Designing a helical minibinder against a UBN2 domain-containing protein

The starting design is a 63-residue minibinder that lays two helices against a largely helical surface of its target, a UBN2 domain-containing protein from rosids. All structures and binding effects described here are computed, and none has been measured.

Target sequence: MKTLLLAEGLWSIVDKGFSEPADGVELSDEQKRVLETNRINDAKALSKIQNAVSHAIFPRIMGATKAKEAWEILQQEFQGSIKEIAIKLQNLRREFENLKMKDSESMKDYFSRVIDVVNHIKTYGENITDQRIVEKILISLPEKYEYIVAAIEESKYLSSLSMHN

Starting design: MSKKEKKKLLDRILDKMLDEILREYRKSSDDDDDDDDDDEKRRAKIRRIIARYLYAYLRVANQ

Predicted complex (target, then binder):
Amino acid sequence: MKTLLLAEGLWSIVDKGFSEPADGVELSDEQKRVLETNRINDAKALSKIQNAVSHAIFPRIMGATKAKEAWEILQQEFQGSIKEIAIKLQNLRREFENLKMKDSESMKDYFSRVIDVVNHIKTYGENITDQRIVEKILISLPEKYEYIVAAIEESKYLSSLSMHN
Amino acid sequence: MSKKEKKKLLDRILDKMLDEILREYRKSSDDDDDDDDDDEKRRAKIRRIIARYLYAYLRVANQ
Repeated sequence: MKTLLLAEGLWSIVDKGFSEPADGVELSDEQKRVLETNRINDAKALSKIQNAVSHAIFPRIMGATKAKEAWEILQQEFQGSIKEIAIKLQNLRREFENLKMKDSESMKDYFSRVIDVVNHIKTYGENITDQRIVEKILISLPEKYEYIVAAIEESKYLSSLSMHN
Repeated sequence: MSKKEKKKLLDRILDKMLDEILREYRKSSDDDDDDDDDDEKRRAKIRRIIARYLYAYLRVANQ
């Protein structure tokens, strides 16, 4: 959007704005001409900003009467969105790092939880490699090898009991 | 692939992984020699089995 406004000579009125005269101030003919040019360029810039935003954003800027004001609102919304995404992503990264198989949790349920967190991270634009996912699970599983072995040994005992016929 | 079919395939991959781990454990339980080196080799084999099936699992899950 900034590049489009620059190409049309409108960026200055968006970035710096212009002053409206106080009520009752008398202007020279040159001052009137400059003011009218500024008002026209501002209206052009404001219209382009309004037409470029999504229908979800338009209500947030539709009260702005100057292009500079509309642009500043968009910058605040963009910075707020970036901060919100960064916070949510940091919380998801912490959740991923803290994932461990619960004592009563099956391997299926554990892997499902890991994939759900990874997919949630992907929705915020971060990709976790398959290698990192495998390494995370393998690091967690050394603490769970005894659980897996114990479950296998219990199954083996039950199978031995059923063979008495 | 539907969500149900994907879940069934993921479950089958995990079932095959557990079967292969059990098979590796049975090989070790037939030995009288309970050496720490043999336990480490068994853990390494089981780790490799888990890694192989996890890569297959992730390929299906990411489709």

On the binder's first helix, Leu14 and Met17 meet target Phe111, while Leu22 and Tyr25 reach target Ile152 and Val149. The second helix runs from target Tyr145, past Leu138 and Val134, to Ile115 and Asp130. Each step below tests a mutation in the binder against the working design, the best one found up to that point.

1. What does M17T do in the first helix? Predicted affinity decreases. The binder's Met17 lies against target Met107 and Phe111, whereas the threonine variant cannot be placed reliably on the target. Threonine is shorter, more polar and less suited to a helix, so it probably serves this hydrophobic patch less well. Met17 stays.

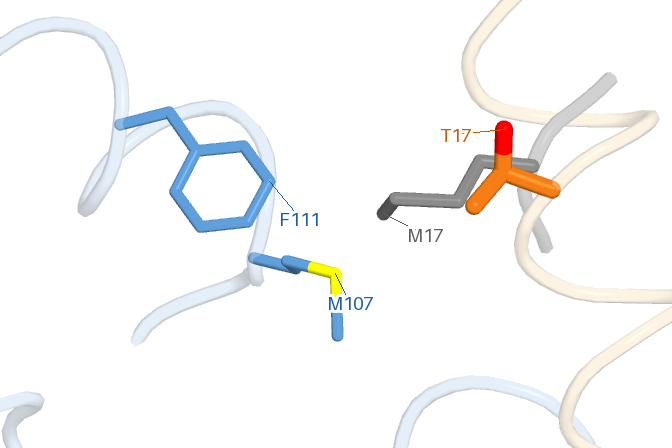
M17T beside target Met107 and Phe111, with the old side chain in gray, the new one in orange and target residues in blue. Each close-up shows one of several predicted models, with close polar atoms joined by dashes; the text follows the consensus of the predictions, so the two can differ.

2. How does I50L fare in the second helix? It is predicted to be tolerated, with no clear gain. Binder Ile50 touches target Leu138 and Leu141, and leucine offers the same size and hydrophobicity with different branching. The variant's position on the target is uncertain, so contacts cannot explain the result. The working design keeps Ile50.

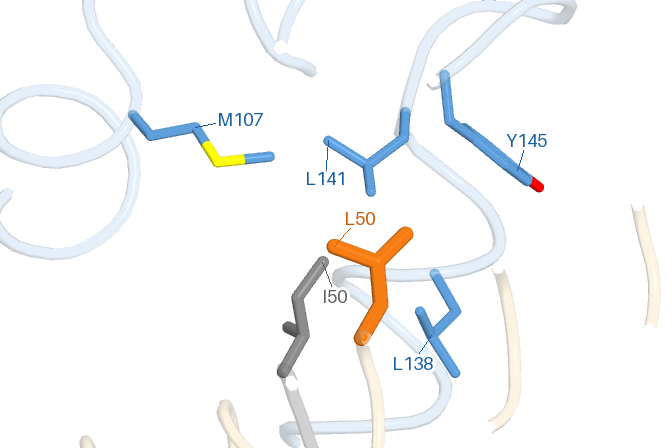
I50L with target Met107, Leu138, Leu141 and Tyr145.

3. What follows from L14R, in the first helix? The variant is expected to be a weaker binder. Its parent's Leu14 rests against target Lys108 and Phe111, but no dependable arrangement emerges with arginine. A positive charge beside a lysine, replacing a hydrophobic partner for the aromatic ring, is a plausible cause. Leu14 is retained.

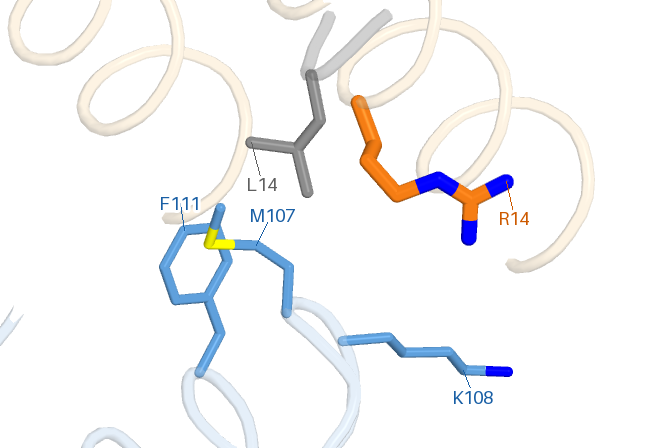
L14R with target Met107, Lys108 and Phe111.

4. What happens with L58E, near the end of the second helix? This mutation is predicted to be damaging. Binder Leu58 contacts target Ile115, Asp130 and Ile133, while the glutamate variant has no well-defined placement. A carboxylate here would likely be partly buried among isoleucines and repelled by the aspartate. The leucine remains.

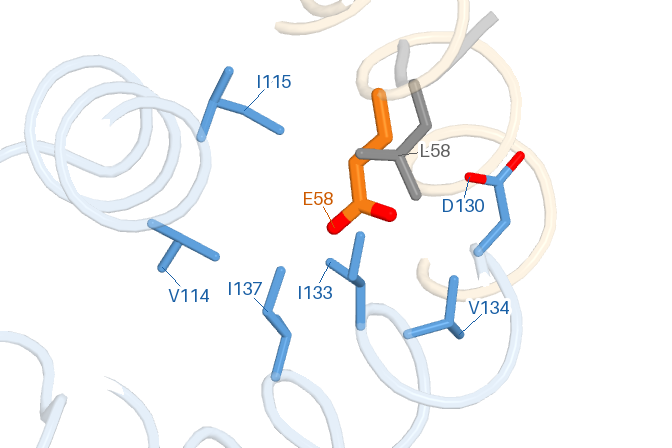
L58E, overlaid on the earlier design's pose, with target Val114, Ile115, Asp130, Ile133, Val134 and Ile137.

5. How does R43Q, in the second helix, affect the design? Predicted affinity increases greatly. Like the arginine, binder Gln43 lies against target Tyr145, and its amide also hydrogen-bonds to the backbone of target Glu143. Elsewhere, binder Asp19 gains a salt bridge with target Lys156, binder Tyr25 reaches Tyr145, and binder Arg47 hydrogen-bonds to the backbone of target Leu138. The binder's Met17 loses its contact with Met107, and Tyr25 no longer leans on target Glu153. With changes along both helices, the gain may reflect better overall seating more than any one bond. R43Q enters the working design.

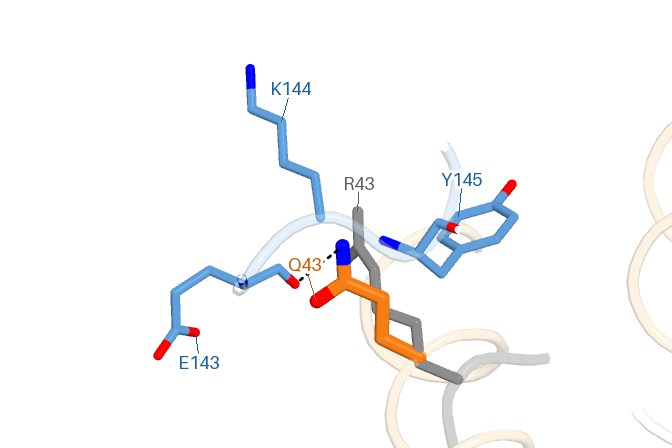
R43Q with target Glu143, Lys144 and Tyr145.

6. What is the effect of Y55L in the second helix? It is predicted to be severely damaging. The binder's Tyr55 spans target Asp130, Gln131 and Val134, and with leucine the complex becomes poorly defined. A broad ring with a polar tip probably suits this mixed surface better than a shorter, purely hydrophobic side chain. Tyr55 is kept.

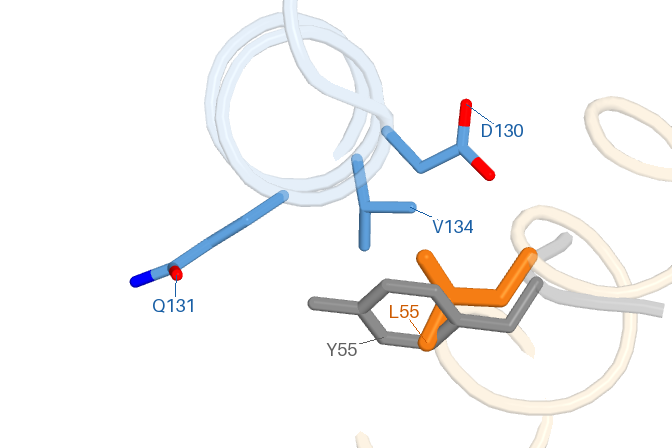
Y55L, overlaid on the earlier design's pose, with target Asp130, Gln131 and Val134.

7. Where does Y25K, in the first helix, leave the design? A much weaker binder is expected. Binder Tyr25 sits against target Tyr145 and Val149, but the lysine variant finds no convincing fit. Although the target has glutamates nearby, a flexible charged chain apparently cannot replace the ring's flat surface. The tyrosine stays.

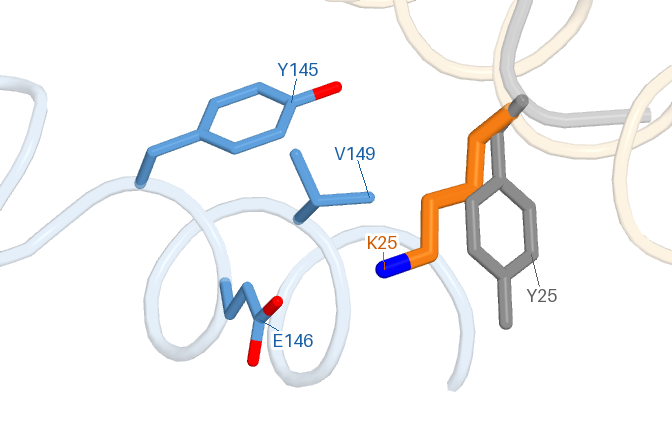
Y25K with target Tyr145, Glu146 and Val149.

8. What does D19E change in the first helix? Predicted affinity decreases. Binder Asp19 forms a salt bridge with target Lys156, whereas Glu19 makes no lasting contact with the target. The charge is identical, so the extra methylene probably leaves the carboxylate misplaced or too mobile. The working design keeps Asp19.

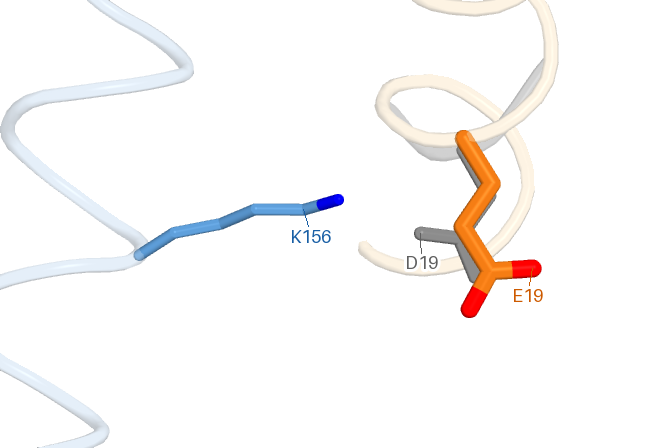
D19E with target Lys156.

9. How does A61L play out at the end of the second helix? The mutation is predicted to be advantageous. In the working design, binder Ala61 no longer holds the contact with target Ile115 that it had at the start. Leucine reaches that residue, and the added hydrophobic contact likely accounts for the gain. A61L is carried forward alongside R43Q.

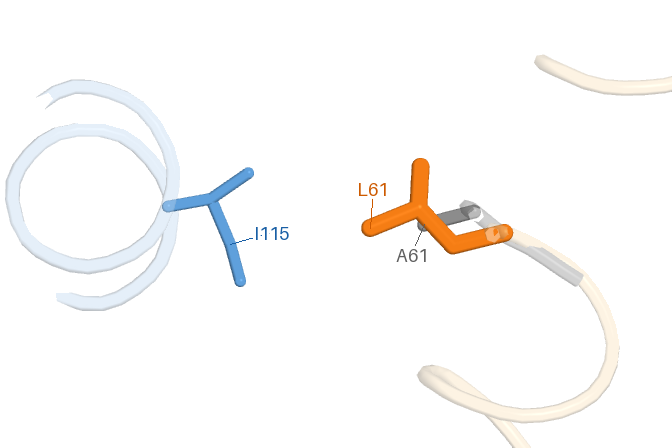
A61L with target Ile115.

10. What comes of L18W in the first helix? Predicted affinity decreases sharply. Binder Trp18 touches target Met107 and Ile152, just as Leu18 does, but other interactions vanish. These are the salt bridge from binder Asp15 to target Lys108, the contact of binder Met17 with Phe111, and the hydrogen bond from binder Asn62 to target Asp130. The bulky ring may push the partners out of alignment. Leu18 remains.

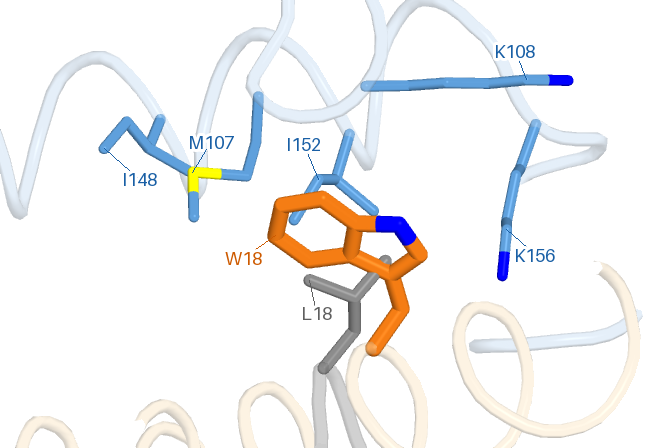
L18W with target Met107, Lys108, Ile148, Ile152 and Lys156.

11. What does L22A do, one turn along the same helix? The variant is expected to be a far weaker binder. Leu22 of the binder fits against target Ile152 and Lys156, while alanine only grazes target Glu153. Binder Arg42 also loses its hydrogen bond and packing with target Tyr145, and binder Ile50 parts from target Leu141. The leucine seems to support the seating of both helices, and it is retained.

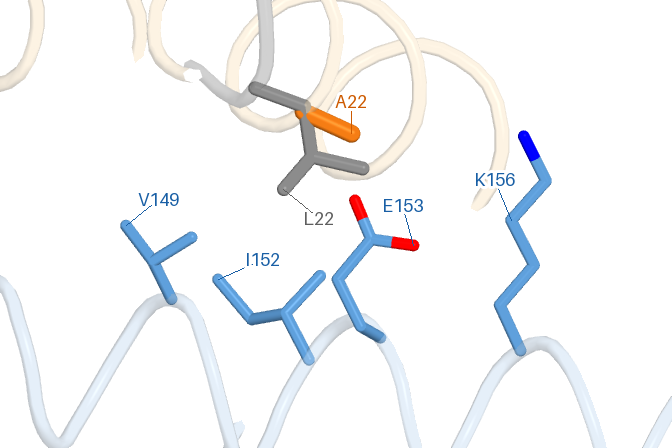
L22A with target Val149, Ile152, Glu153 and Lys156.

12. How does the design respond to L54F in the second helix? This change is predicted to be damaging. Binder Leu54 contacts target Phe111, Val134 and Ile137. Phenylalanine keeps these and adds Ile115 and Ile133, yet binder Asn62 loses its hydrogen bond to Asp130. The ring may be too large for the space, displacing the end of the helix even as it touches more of the target. The mutation is set aside.

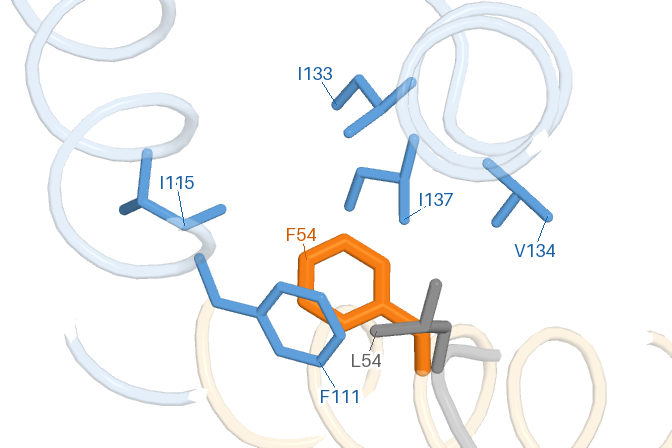
L54F with target Phe111, Ile115, Ile133, Val134 and Ile137.

13. And what about L54A at the same position? Predicted affinity increases. Binder Ala54 still touches target Phe111 and Val134 but gives up Ile137, and binder Tyr57 regains contact with target Ile115. Alanine outperforms leucine, which outperforms phenylalanine, suggesting that a small side chain lets this helix settle against the target. L54A joins R43Q/A61L in the working design.

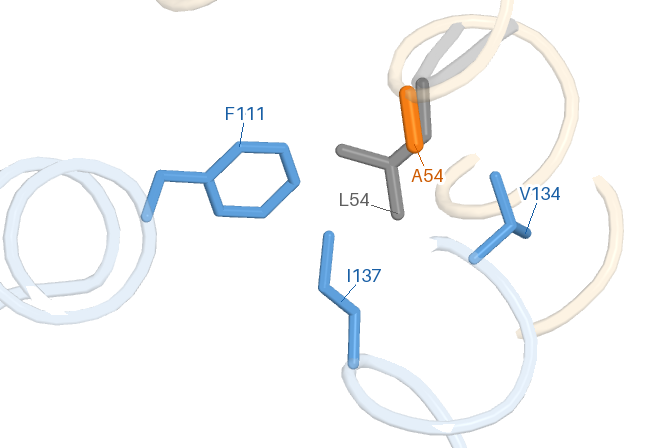
L54A with target Phe111, Val134 and Ile137.

14. What is the result of R47Y in the second helix? It is predicted to be very damaging. Binder Arg47 hydrogen-bonds to the backbone of target Leu138, and the tyrosine variant cannot be positioned with any certainty. A rigid ring may fit poorly beside the adjoining target loop, where a slender, flexible side chain can adapt. Arg47 stays.

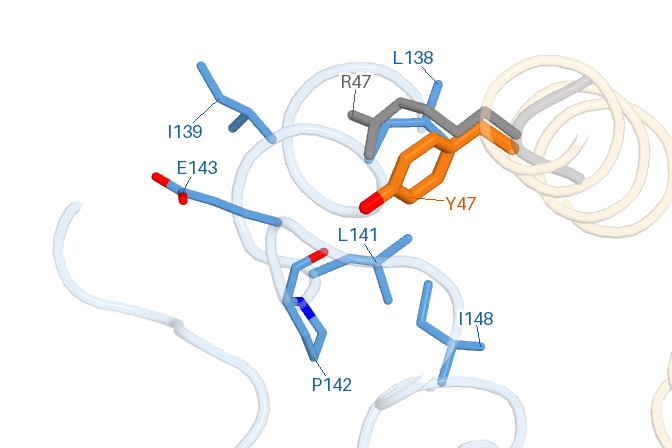
R47Y, overlaid on the earlier design's pose, with target Leu138, Ile139, Leu141, Pro142, Glu143 and Ile148.

15. What does K8R do early in the first helix? Predicted affinity is essentially unchanged. Neither lysine nor arginine at this binder position holds a contact with the target, and the positive charge is preserved, which probably explains the indifference. Lys8 is kept.

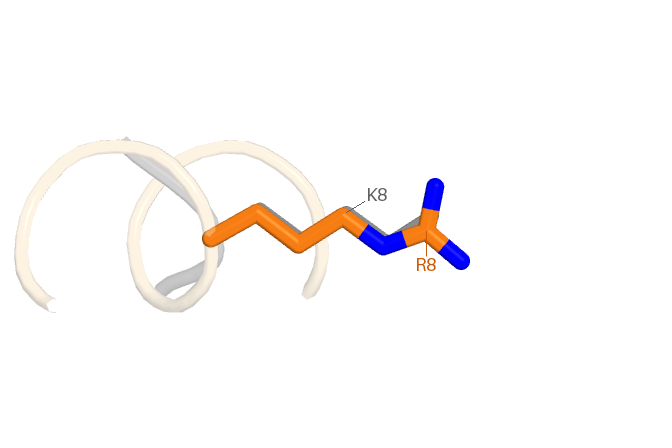
K8R, with no target residue close enough to be drawn.

16. How does D37E fare at the start of the second helix? The mutation is predicted to be tolerated, without benefit. Neither binder Asp37 nor its replacement engages the target consistently. The same exchange is unfavorable at position 19, but here there is no salt bridge to the target to disturb. Asp37 remains.

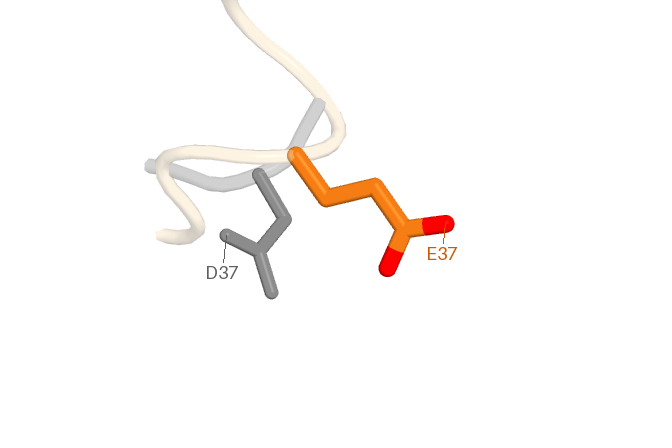
D37E, with no target residue close enough to be drawn.

17. What happens when Q43R restores the original residue in the second helix? Predicted affinity stays about level. Binder Arg43 now does what Gln43 does, hydrogen-bonding to the backbone of target Glu143 and lying against Tyr145. The large gain in step 5 therefore seems to depend on context: with L54A/A61L present, either residue serves. The contacts do not reveal why. Gln43 is retained.

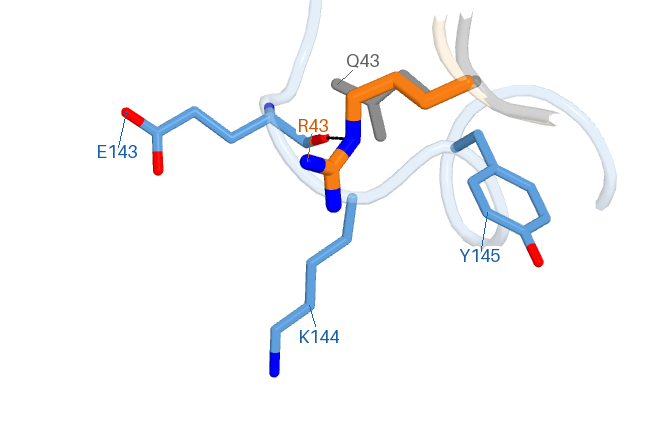
Q43R with target Glu143, Lys144 and Tyr145.

18. What effect does R47K have in the second helix? It is predicted to be tolerated. Binder Lys47 merely brushes target Leu138, losing arginine's backbone hydrogen bond, while binder Ile50 gains a contact with target Met107. That bond thus appears dispensable, and the loss with tyrosine more likely reflects shape or missing positive charge. With no clear gain, Arg47 stays.

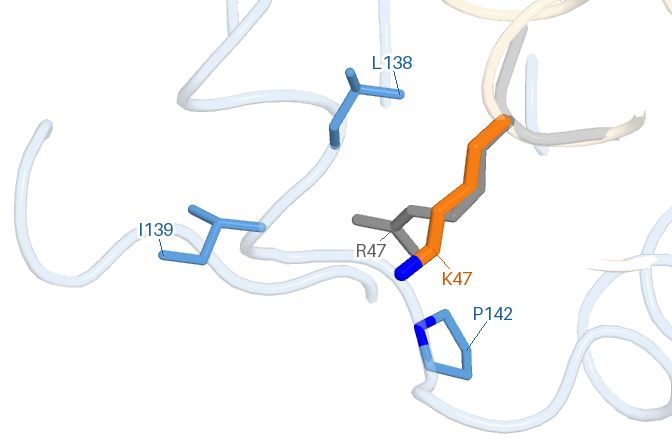
R47K with target Leu138, Ile139 and Pro142.

The best design overall carries R43Q/L54A/A61L. It is expected to be a much stronger binder than the starting design, and its interface is modelled with confidence.

Final design: MSKKEKKKLLDRILDKMLDEILREYRKSSDDDDDDDDDDEKRQAKIRRIIARYAYAYLRVLNQ

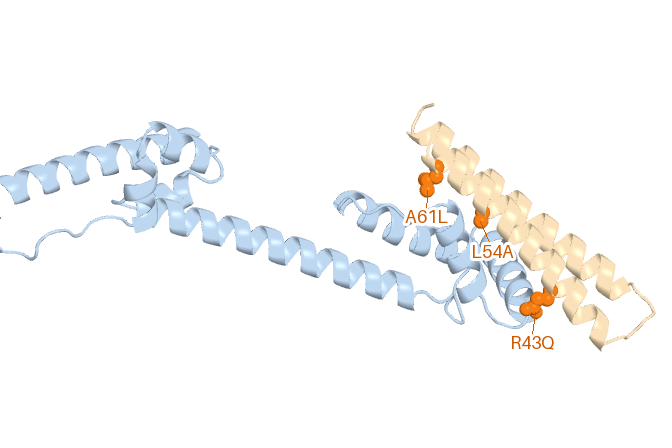
The whole final complex, with the target in pale blue, the binder in pale orange and side chains that differ from the start as orange spheres.

For this target, the predictions favor a hydrophobic face with carefully sized side chains. On the binder's first helix, that means Leu14 and Met17 against target Phe111, Leu18 between Met107 and Ile152, and Leu22 against Ile152. On the second, it means a leucine-sized residue at 50, a small alanine at 54, and leucines at 58 and 61, near target Ile133 and Ile115. Tyrosine is preferred at binder positions 25 and 55, covering target Tyr145 and Val149 on one side and Asp130, Gln131 and Val134 on the other.

Around this face, the predictions favor aspartate at binder position 19 for target Lys156, glutamine or arginine at 43 beside Tyr145, and arginine or lysine at 47. Binder Asp11 and Asp15 also pair with target Lys108, and binder Asn62 hydrogen-bonds to Asp130, though none was mutated. Positions 8 and 37 accept conservative swaps. The changes that lower predicted affinity, and so are best avoided, are charged residues at 14, 25 or 58, aromatic rings at 18, 47 or 54, smaller side chains at 17, 22 or 55, and a longer acid at 19.